# An antibody Fv against the transcriptional repressor SdpR

An arginine on a strand of SdpR, a transcriptional repressor from Pirellulaceae, reaches between the antibody's variable domains and meets acidic side chains from both. Beside that strand lies a helix that forms the other half of the site. The structures and outcomes described here are all computed predictions, untested by experiment.

Target: MPPTSKSNDIFSAIAEPNRRGLVSLLARLGPMTVGAIVESTELSQPSVSKHLSVLFEVGVVSVDRQGKHRIYKLEAAKLKAVYDWSKSFESLWDHQLARIKTKAESRAFEARKNN

Starting Fv: VH: EVKLHQSGAELVNPGASVKISCKAPGYDLTKQYTEWVKQRPGHGLEWIGEIKPDTGKTNYNEKFKDKATFTADTSSNTAYMQLSSLTSDDSAVYYCAKQGFSYWGQGTTVTVSS VL: DIELTQSPSSMYASLGERVTITCKASQDIEDELNWFQQKPGKSPKTLIYHASILKDGVPSRFSGSGSGQDYSLIISSLEFEDMGIYYCLQDDSLPDTFGGGTKLELK

Numbering runs sequentially along each chain. Binder residues are marked VH or VL, and the rest belong to SdpR. The arginine is Arg65, initially paired with VH Glu50 and VL Asp96. Each mutant is compared with the parent, the best design up to that point.

## Around Arg65 and the Glu57 helix

We begin with VH Tyr27 to Phe, VH Asp28 to Tyr and VL Leu94 to Glu. Tyr27 has no consistent target contact, Asp28 grazes Lys78, and Leu94 rests against Arg65. There is reason to expect much weaker binding. The model cannot place this mutant reliably. An acid near Arg65 looks attractive, but it may crowd the carboxylates already there.

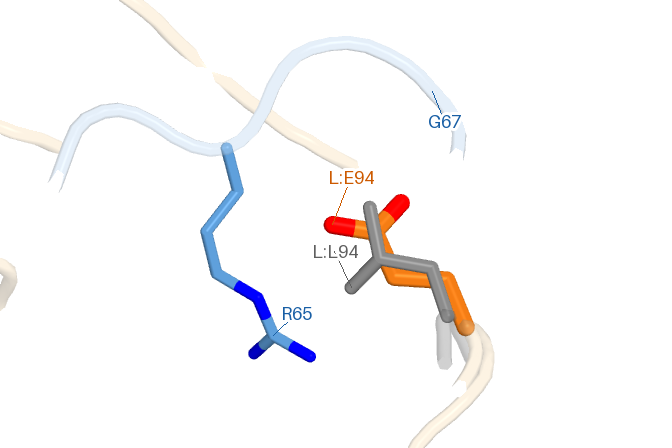
VL Leu94 to Glu near Arg65 and Gly67, overlaid on the parent's pose, with the old side chain gray, the new one orange and target residues blue. Each close-up shows one of several predicted models, with close polar atoms joined by dashes; some don't hold up in repeat predictions, and the text doesn't count them.

Next come VH Gln99 to Tyr and VH Ser102 to Met. Gln99 lies against Glu57 and Val58 and hydrogen-bonds to the Glu57 backbone, while Ser102 also hydrogen-bonds to Glu57. This mutant is predicted to be a far weaker binder than the parent. No dependable pose emerges, perhaps because both polar links to the helix are disturbed.

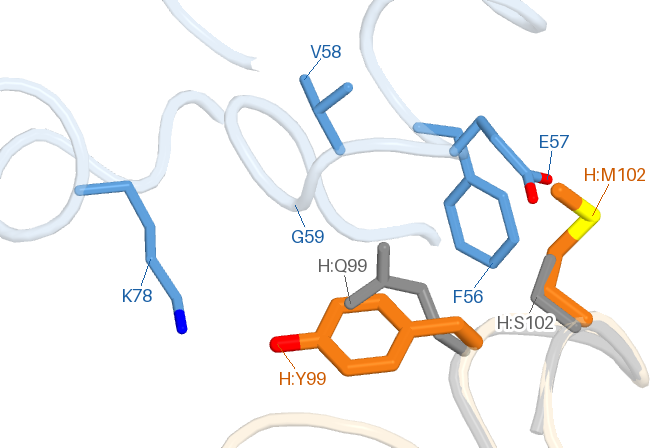
VH Gln99 to Tyr and Ser102 to Met, overlaid on the parent's pose near Phe56, Glu57 and Val58.

VH Gly26 to Arg, VH Tyr33 to Phe and VL Tyr49 to Ile change, respectively, a residue without regular contacts, a hydrogen-bond partner of Asp64, and a ring lying over Ser53 and Glu57. The prediction is a much worse binder. Its placement is uncertain, and I suspect isoleucine covers the helix less well than a flat ring.

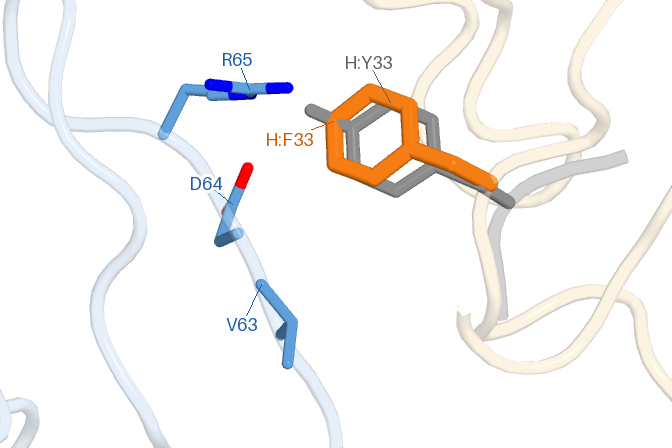
VH Tyr33 to Phe, with Val63, Asp64 and Arg65.

Another mutant combines VH Tyr27 to Ser, VH Ser102 to Thr and VL His50 to Ile. Tyr27 is away from the target, Ser102 bonds to Glu57, and His50 covers Ser49, Lys50 and Ser53, hydrogen-bonding to the last. Predicted affinity turns out far lower. The complex is poorly defined. Isoleucine cannot supply histidine's hydrogen bond, although losing Tyr27 could also unsettle its own loop.

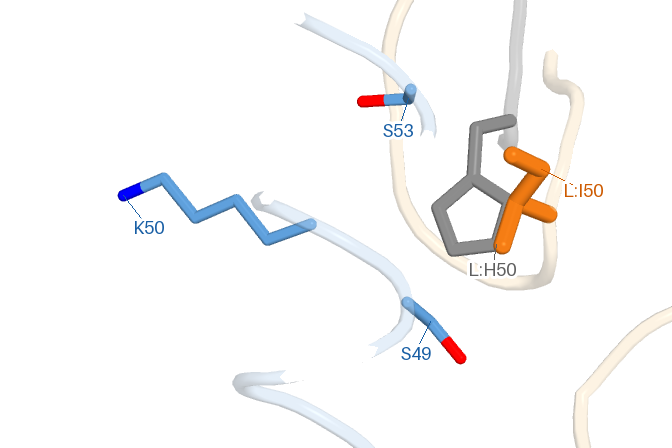
VL His50 to Ile, with Ser49, Lys50 and Ser53.

VH Gln99 to Lys replaces the amide bonded to the Glu57 backbone, and VL Glu30 to Asp shortens a side chain that brushes Gln45. After these mutations, the modelled Fv holds on much more loosely than the parent. There is no trustworthy pose. Lysine might complement Glu57 in charge yet fit poorly where the neutral amide sits.

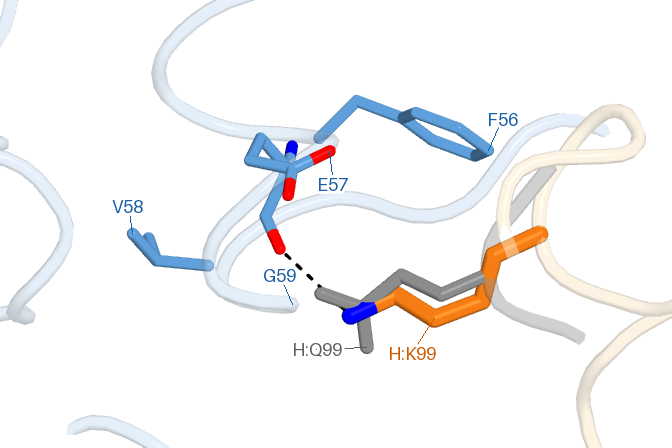
VH Gln99 to Lys, with Phe56, Glu57 and Val58.

## The Lys68 loop and CDR-H3

VH Tyr33 to His is paired with VL Ser93 to Asp. The tyrosine hydrogen-bonds to Asp64, and the serine only skims Arg65. Computed binding strength seems higher than the parent's, and both mutations are carried forward. Asp93 now meets Lys68 and hydrogen-bonds to its backbone, His33 lightly contacts Val63 and Asp64, and VH Asn59 gains a bond to the Arg65 backbone. An acid plausibly suits this basic loop, while the smaller ring may let the strand settle closer.

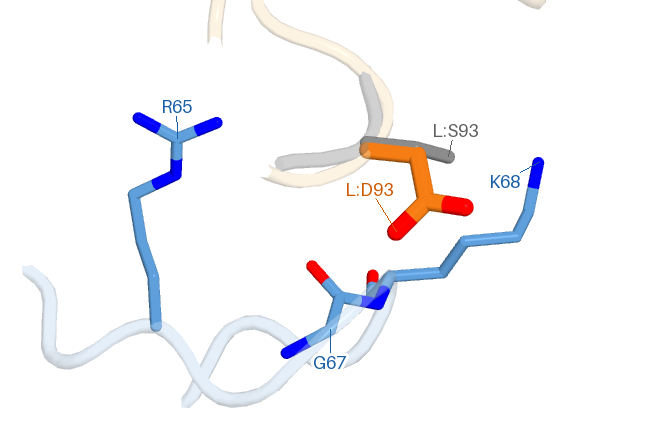
VL Ser93 to Asp, with Arg65, Gly67 and Lys68.

On this new parent come VH Lys31 to Gly, VH Ser102 to Phe and VL Asp56 to Asn. Lys31 leans on Glu75, Ser102 bonds to Glu57, and Asp56 touches Asn8. We can expect stronger binding, and this mutant becomes the parent. Phe102 lies against Phe56 and Glu57, Asn56 contacts Ser7 and bonds through its backbone to Glu57, and Gly31 just reaches Ser62 and Glu75. VH Glu35 gains a salt bridge to Arg65 and VH Lys52 a hydrogen bond to Ser62, though Lys52 also nears the like-charged Lys73 and VL Lys55 loses its bridge to Glu57. Aromatic packing and one less acid near Glu57 may both help.

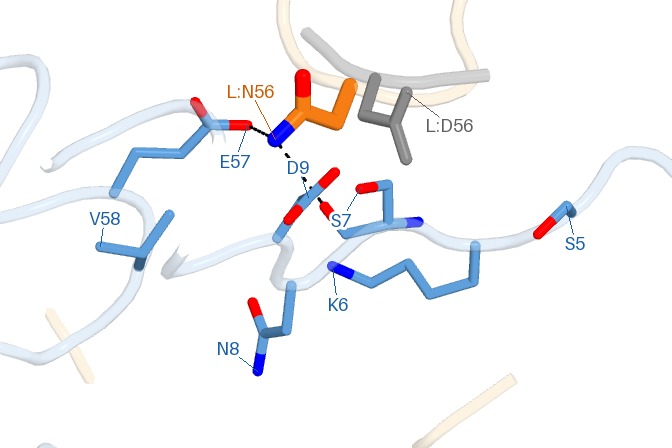
VL Asp56 to Asn, with Ser7, Asn8 and Glu57.

VH Gly31 to Leu, VH Tyr103 to Leu and VL Leu94 to Ile follow. Gly31 grazes Ser62 and Glu75, and Tyr103 grazes Lys6. Leu94 sits against Arg65 and Gly67, with a main-chain hydrogen bond to the latter. The mutant is modelled as a far weaker binder. It finds no convincing pose. Bulk at VH 31 or branching near the VL 94 backbone could interfere.

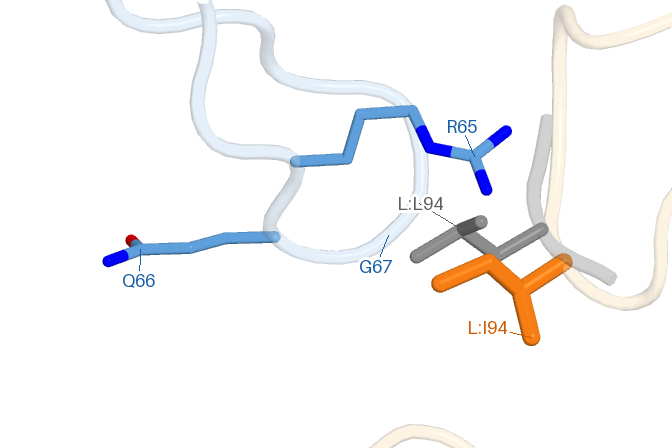
VL Leu94 to Ile, with Arg65, Gln66 and Gly67.

## The Val61 strand and the helix beside it

VH Gln32 to His, VH Gln99 to Phe and VL Asp93 to Ser each replace a side chain bonded to target backbone: at Val61, at Phe56 and Glu57, and at Lys68, respectively. This is probably a much worse binder, according to the prediction. Its orientation is unresolved. Every replacement of Gln99 so far accompanies a steep fall, suggesting that the amide matters, though it is never changed alone.

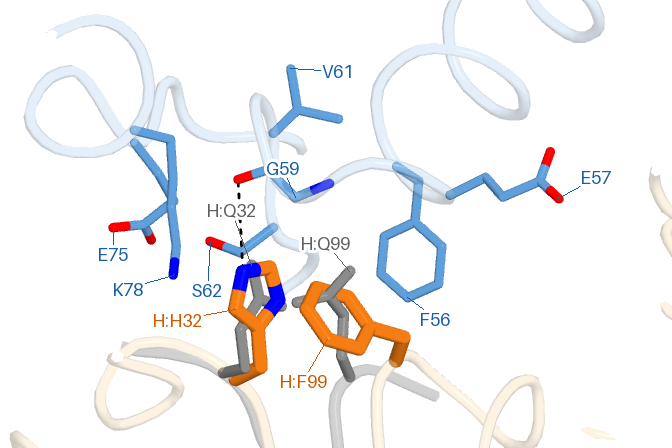
VH Gln99 to Phe and Gln32 to His, with Phe56, Glu57, Val61 and Ser62.

VH Gln32 to His returns, now with VL Lys55 to Met. Gln32 bonds to the Val61 backbone and rests on Ser62, whereas Lys55 hardly reaches Glu57. Computed affinity comes out far lower. Again the pose is unreliable. The shared histidine is the natural suspect, since a rigid ring may miss the backbone that glutamine reaches, but methionine could contribute.

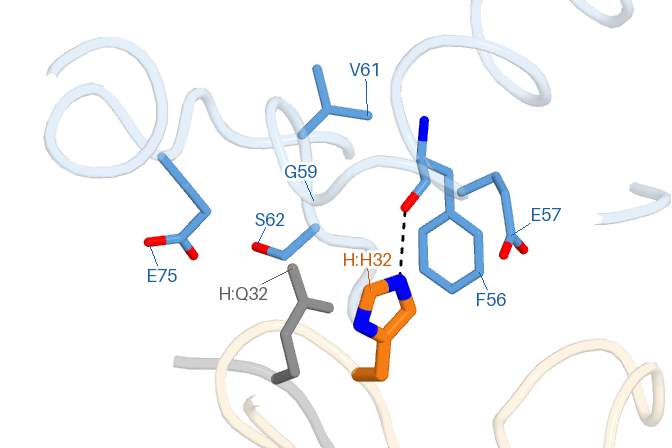
VH Gln32 to His, with Val61, Ser62 and Glu75.

Now take VH Gly100 to Ala, VL Tyr49 to Arg and VL Asp93 to Leu. Gly100 brushes Phe56, Tyr49 spans Ser53, Val54 and Glu57 and hydrogen-bonds to the glutamate, and Asp93 holds the Lys68 backbone. With these mutations, the Fv is predicted to grip far more loosely. It cannot be positioned with confidence. Arginine may be a poor substitute for the ring, and leucine's side chain cannot hydrogen-bond.

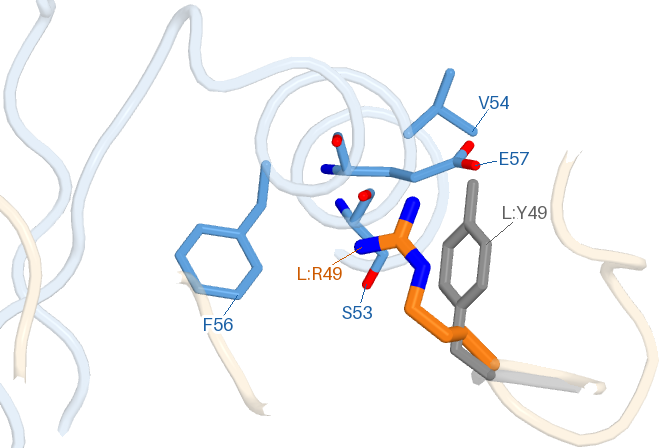
VL Tyr49 to Arg, overlaid on the parent's pose near Ser53, Val54 and Glu57.

## The N-terminal segment and the rim

VH Tyr103 to Asp, VL Glu32 to Asn and VL Asn56 to Gln alter a glancing contact with Lys6, a salt bridge to Arg70, and the contacts with Ser7 and Glu57. Predicted binding strength seems lower than the parent's. Asp103 gains a salt bridge to Lys6 and Gln56 bonds to Asp9, but Asn32 scarcely reaches Arg70. VH Gln32 also leaves Val61 and Ser62, and VH Lys52 stops resting on Asp64. New contacts near the N-terminus apparently do not repay these losses.

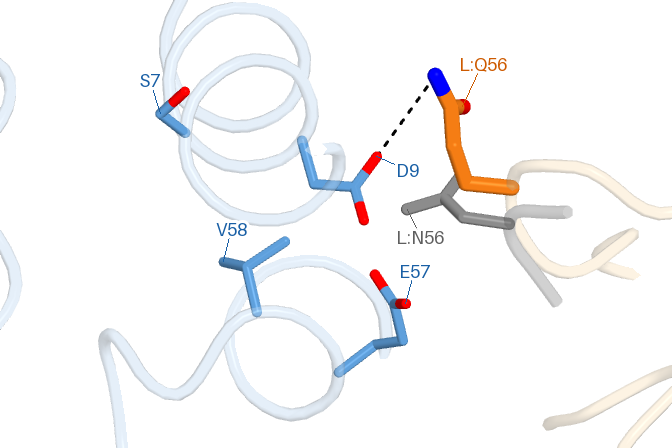
VL Asn56 to Gln, with Ser7, Asp9 and Glu57.

Then come VH Asp28 to Ala, VH Asp54 to Glu and VL Lys55 to Tyr. Asp28 bonds through its backbone to Lys78, Asp54 pairs with Lys73 but sits near the like-charged Glu75, and Lys55 grazes Glu57. There are grounds to expect stronger binding, and this mutant takes over as parent. Ala28 keeps the backbone bond, Glu54 has no lasting contact, and Tyr55 lies against Glu57. VH Lys52 trades its Ser62 bond and Asp64 packing for a salt bridge to Asp64, and VL Glu32 loses some packing with Arg70. Better helix coverage and relief of repulsion are both plausible reasons.

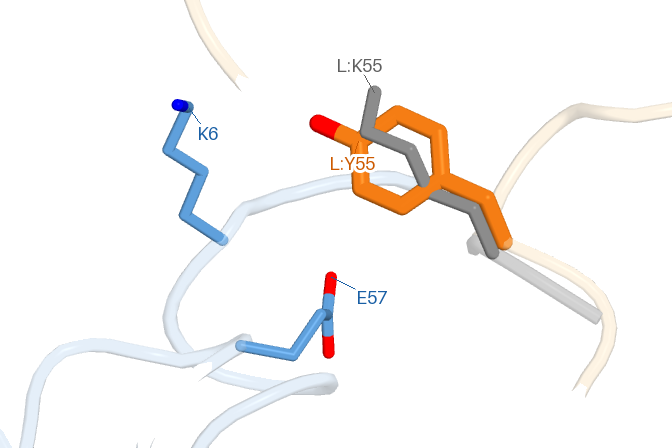
VL Lys55 to Tyr, with Lys6 and Glu57.

## The arginines and the CDR2 loops

VH Glu35 to His, VH Glu50 to Met and VL Asp91 to Ser remove acids, the VH pair bridging to Arg65 and Asp91 to Arg70. The mutant is predicted to be a far weaker binder. His35 loses contact, Met50 merely lies against Arg65, and Ser91 hydrogen-bonds to Arg70 and, through backbone, to both arginines. Neutral contacts seem unable to replace charge pairing here.

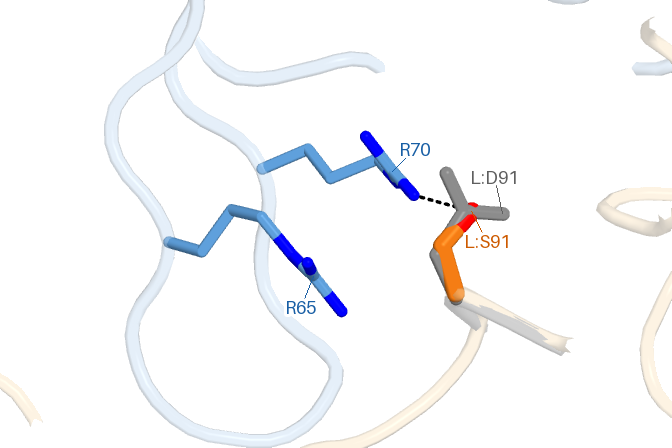
VL Asp91 to Ser, with Arg65 and Arg70.

VH Ala28 to Phe accompanies VL Tyr49 to Ala and VL His50 to Glu. Ala28 bonds to Lys78, and the two rings cover the helix from Ser49 to Glu57. The calculation points to a much worse binder. No clear pose survives. Stripping both rings probably costs more than a glutamate near Lys50 could return.

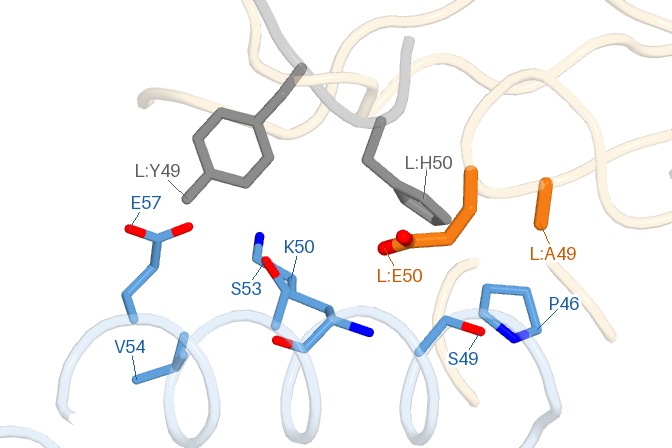
VL His50 to Glu and Tyr49 to Ala, with Lys50, Ser53 and Glu57.

VH Lys52 to Arg, VL Glu30 to Gln and VL Asp91 to Asn change the partners of Asp64, Gln45 and Arg70, respectively. Modelled affinity turns out far lower. Arg52 bridges to Asp64 and Glu75 and bonds to Ser62, but the pose shifts. Gln30 only brushes Gln45, Asn91 is left with backbone bonds to the arginines, and the VH Ala28–Lys78, Gln32–Ser62 and Glu35–Arg65 contacts disappear. Arginine's extra reach may come at the expense of the overall fit, and Arg70 again loses an acid.

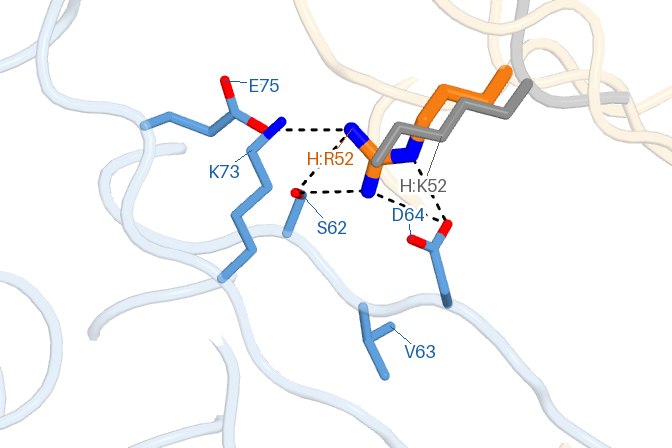
VH Lys52 to Arg, with Ser62, Asp64, Lys73 and Glu75.

VH Ala28 to Gly and VL Ile53 to Gln affect the backbone bond to Lys78 and a side chain resting against Lys50. Afterwards, the Fv is expected to hold on far more loosely. The model offers no reliable placement. Glycine may loosen the loop and glutamine may pack less well, but the contacts hardly explain so large a fall.

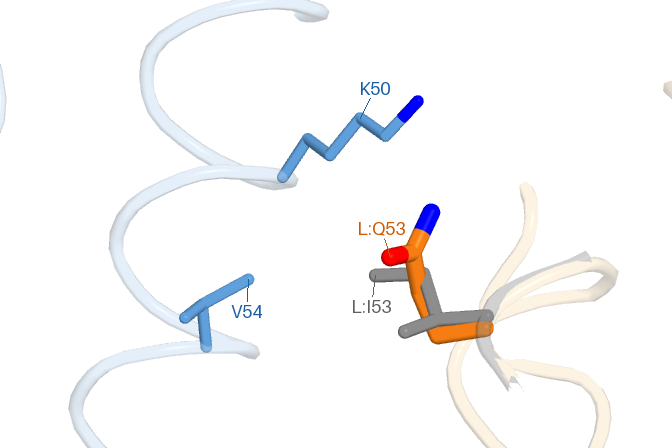
VL Ile53 to Gln, overlaid on the parent's pose near Lys50 and Val54.

## What SdpR asks of a binder

The best design carries VH Asp28 to Ala, Lys31 to Gly, Tyr33 to His, Asp54 to Glu and Ser102 to Phe, with VL Lys55 to Tyr, Asp56 to Asn and Ser93 to Asp. It is predicted to bind far better than the starting Fv, with a confidently modelled interface.

Final Fv: VH: EVKLHQSGAELVNPGASVKISCKAPGYALTGQHTEWVKQRPGHGLEWIGEIKPETGKTNYNEKFKDKATFTADTSSNTAYMQLSSLTSDDSAVYYCAKQGFFYWGQGTTVTVSS VL: DIELTQSPSSMYASLGERVTITCKASQDIEDELNWFQQKPGKSPKTLIYHASILYNGVPSRFSGSGSGQDYSLIISSLEFEDMGIYYCLQDDDLPDTFGGGTKLELK

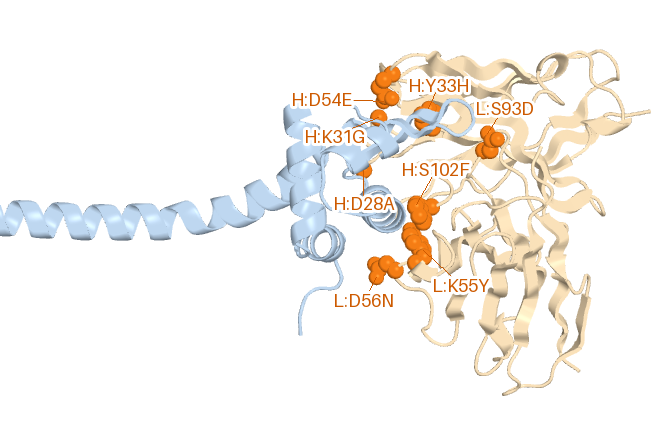
The final complex, with SdpR pale blue, the Fv pale orange and side chains that differ from the start as orange spheres.

Because the mutations came in groups, individual preferences remain inferences. The predictions favor acids around the basic stretch: VH Glu35, VH Glu50 and VL Asp96 for Arg65, VL Glu32 and Asp91 for Arg70, and VL Asp92 and Asp93 for Lys68. Along the helix they favor rings at VL 49, 50 and 55 and VH 102, with VL Ile53 against Lys50. They also favor side chains that hydrogen-bond to target backbone, namely VH Gln32, His33, Asn59 and Gln99, together with VL Leu94 beside Gly67 and VH Lys52 opposite Asp64.

They argue against neutralizing the arginines' partners, removing the rings over the helix, replacing the backbone-binding glutamines, or trading central contacts for new ones at the rim.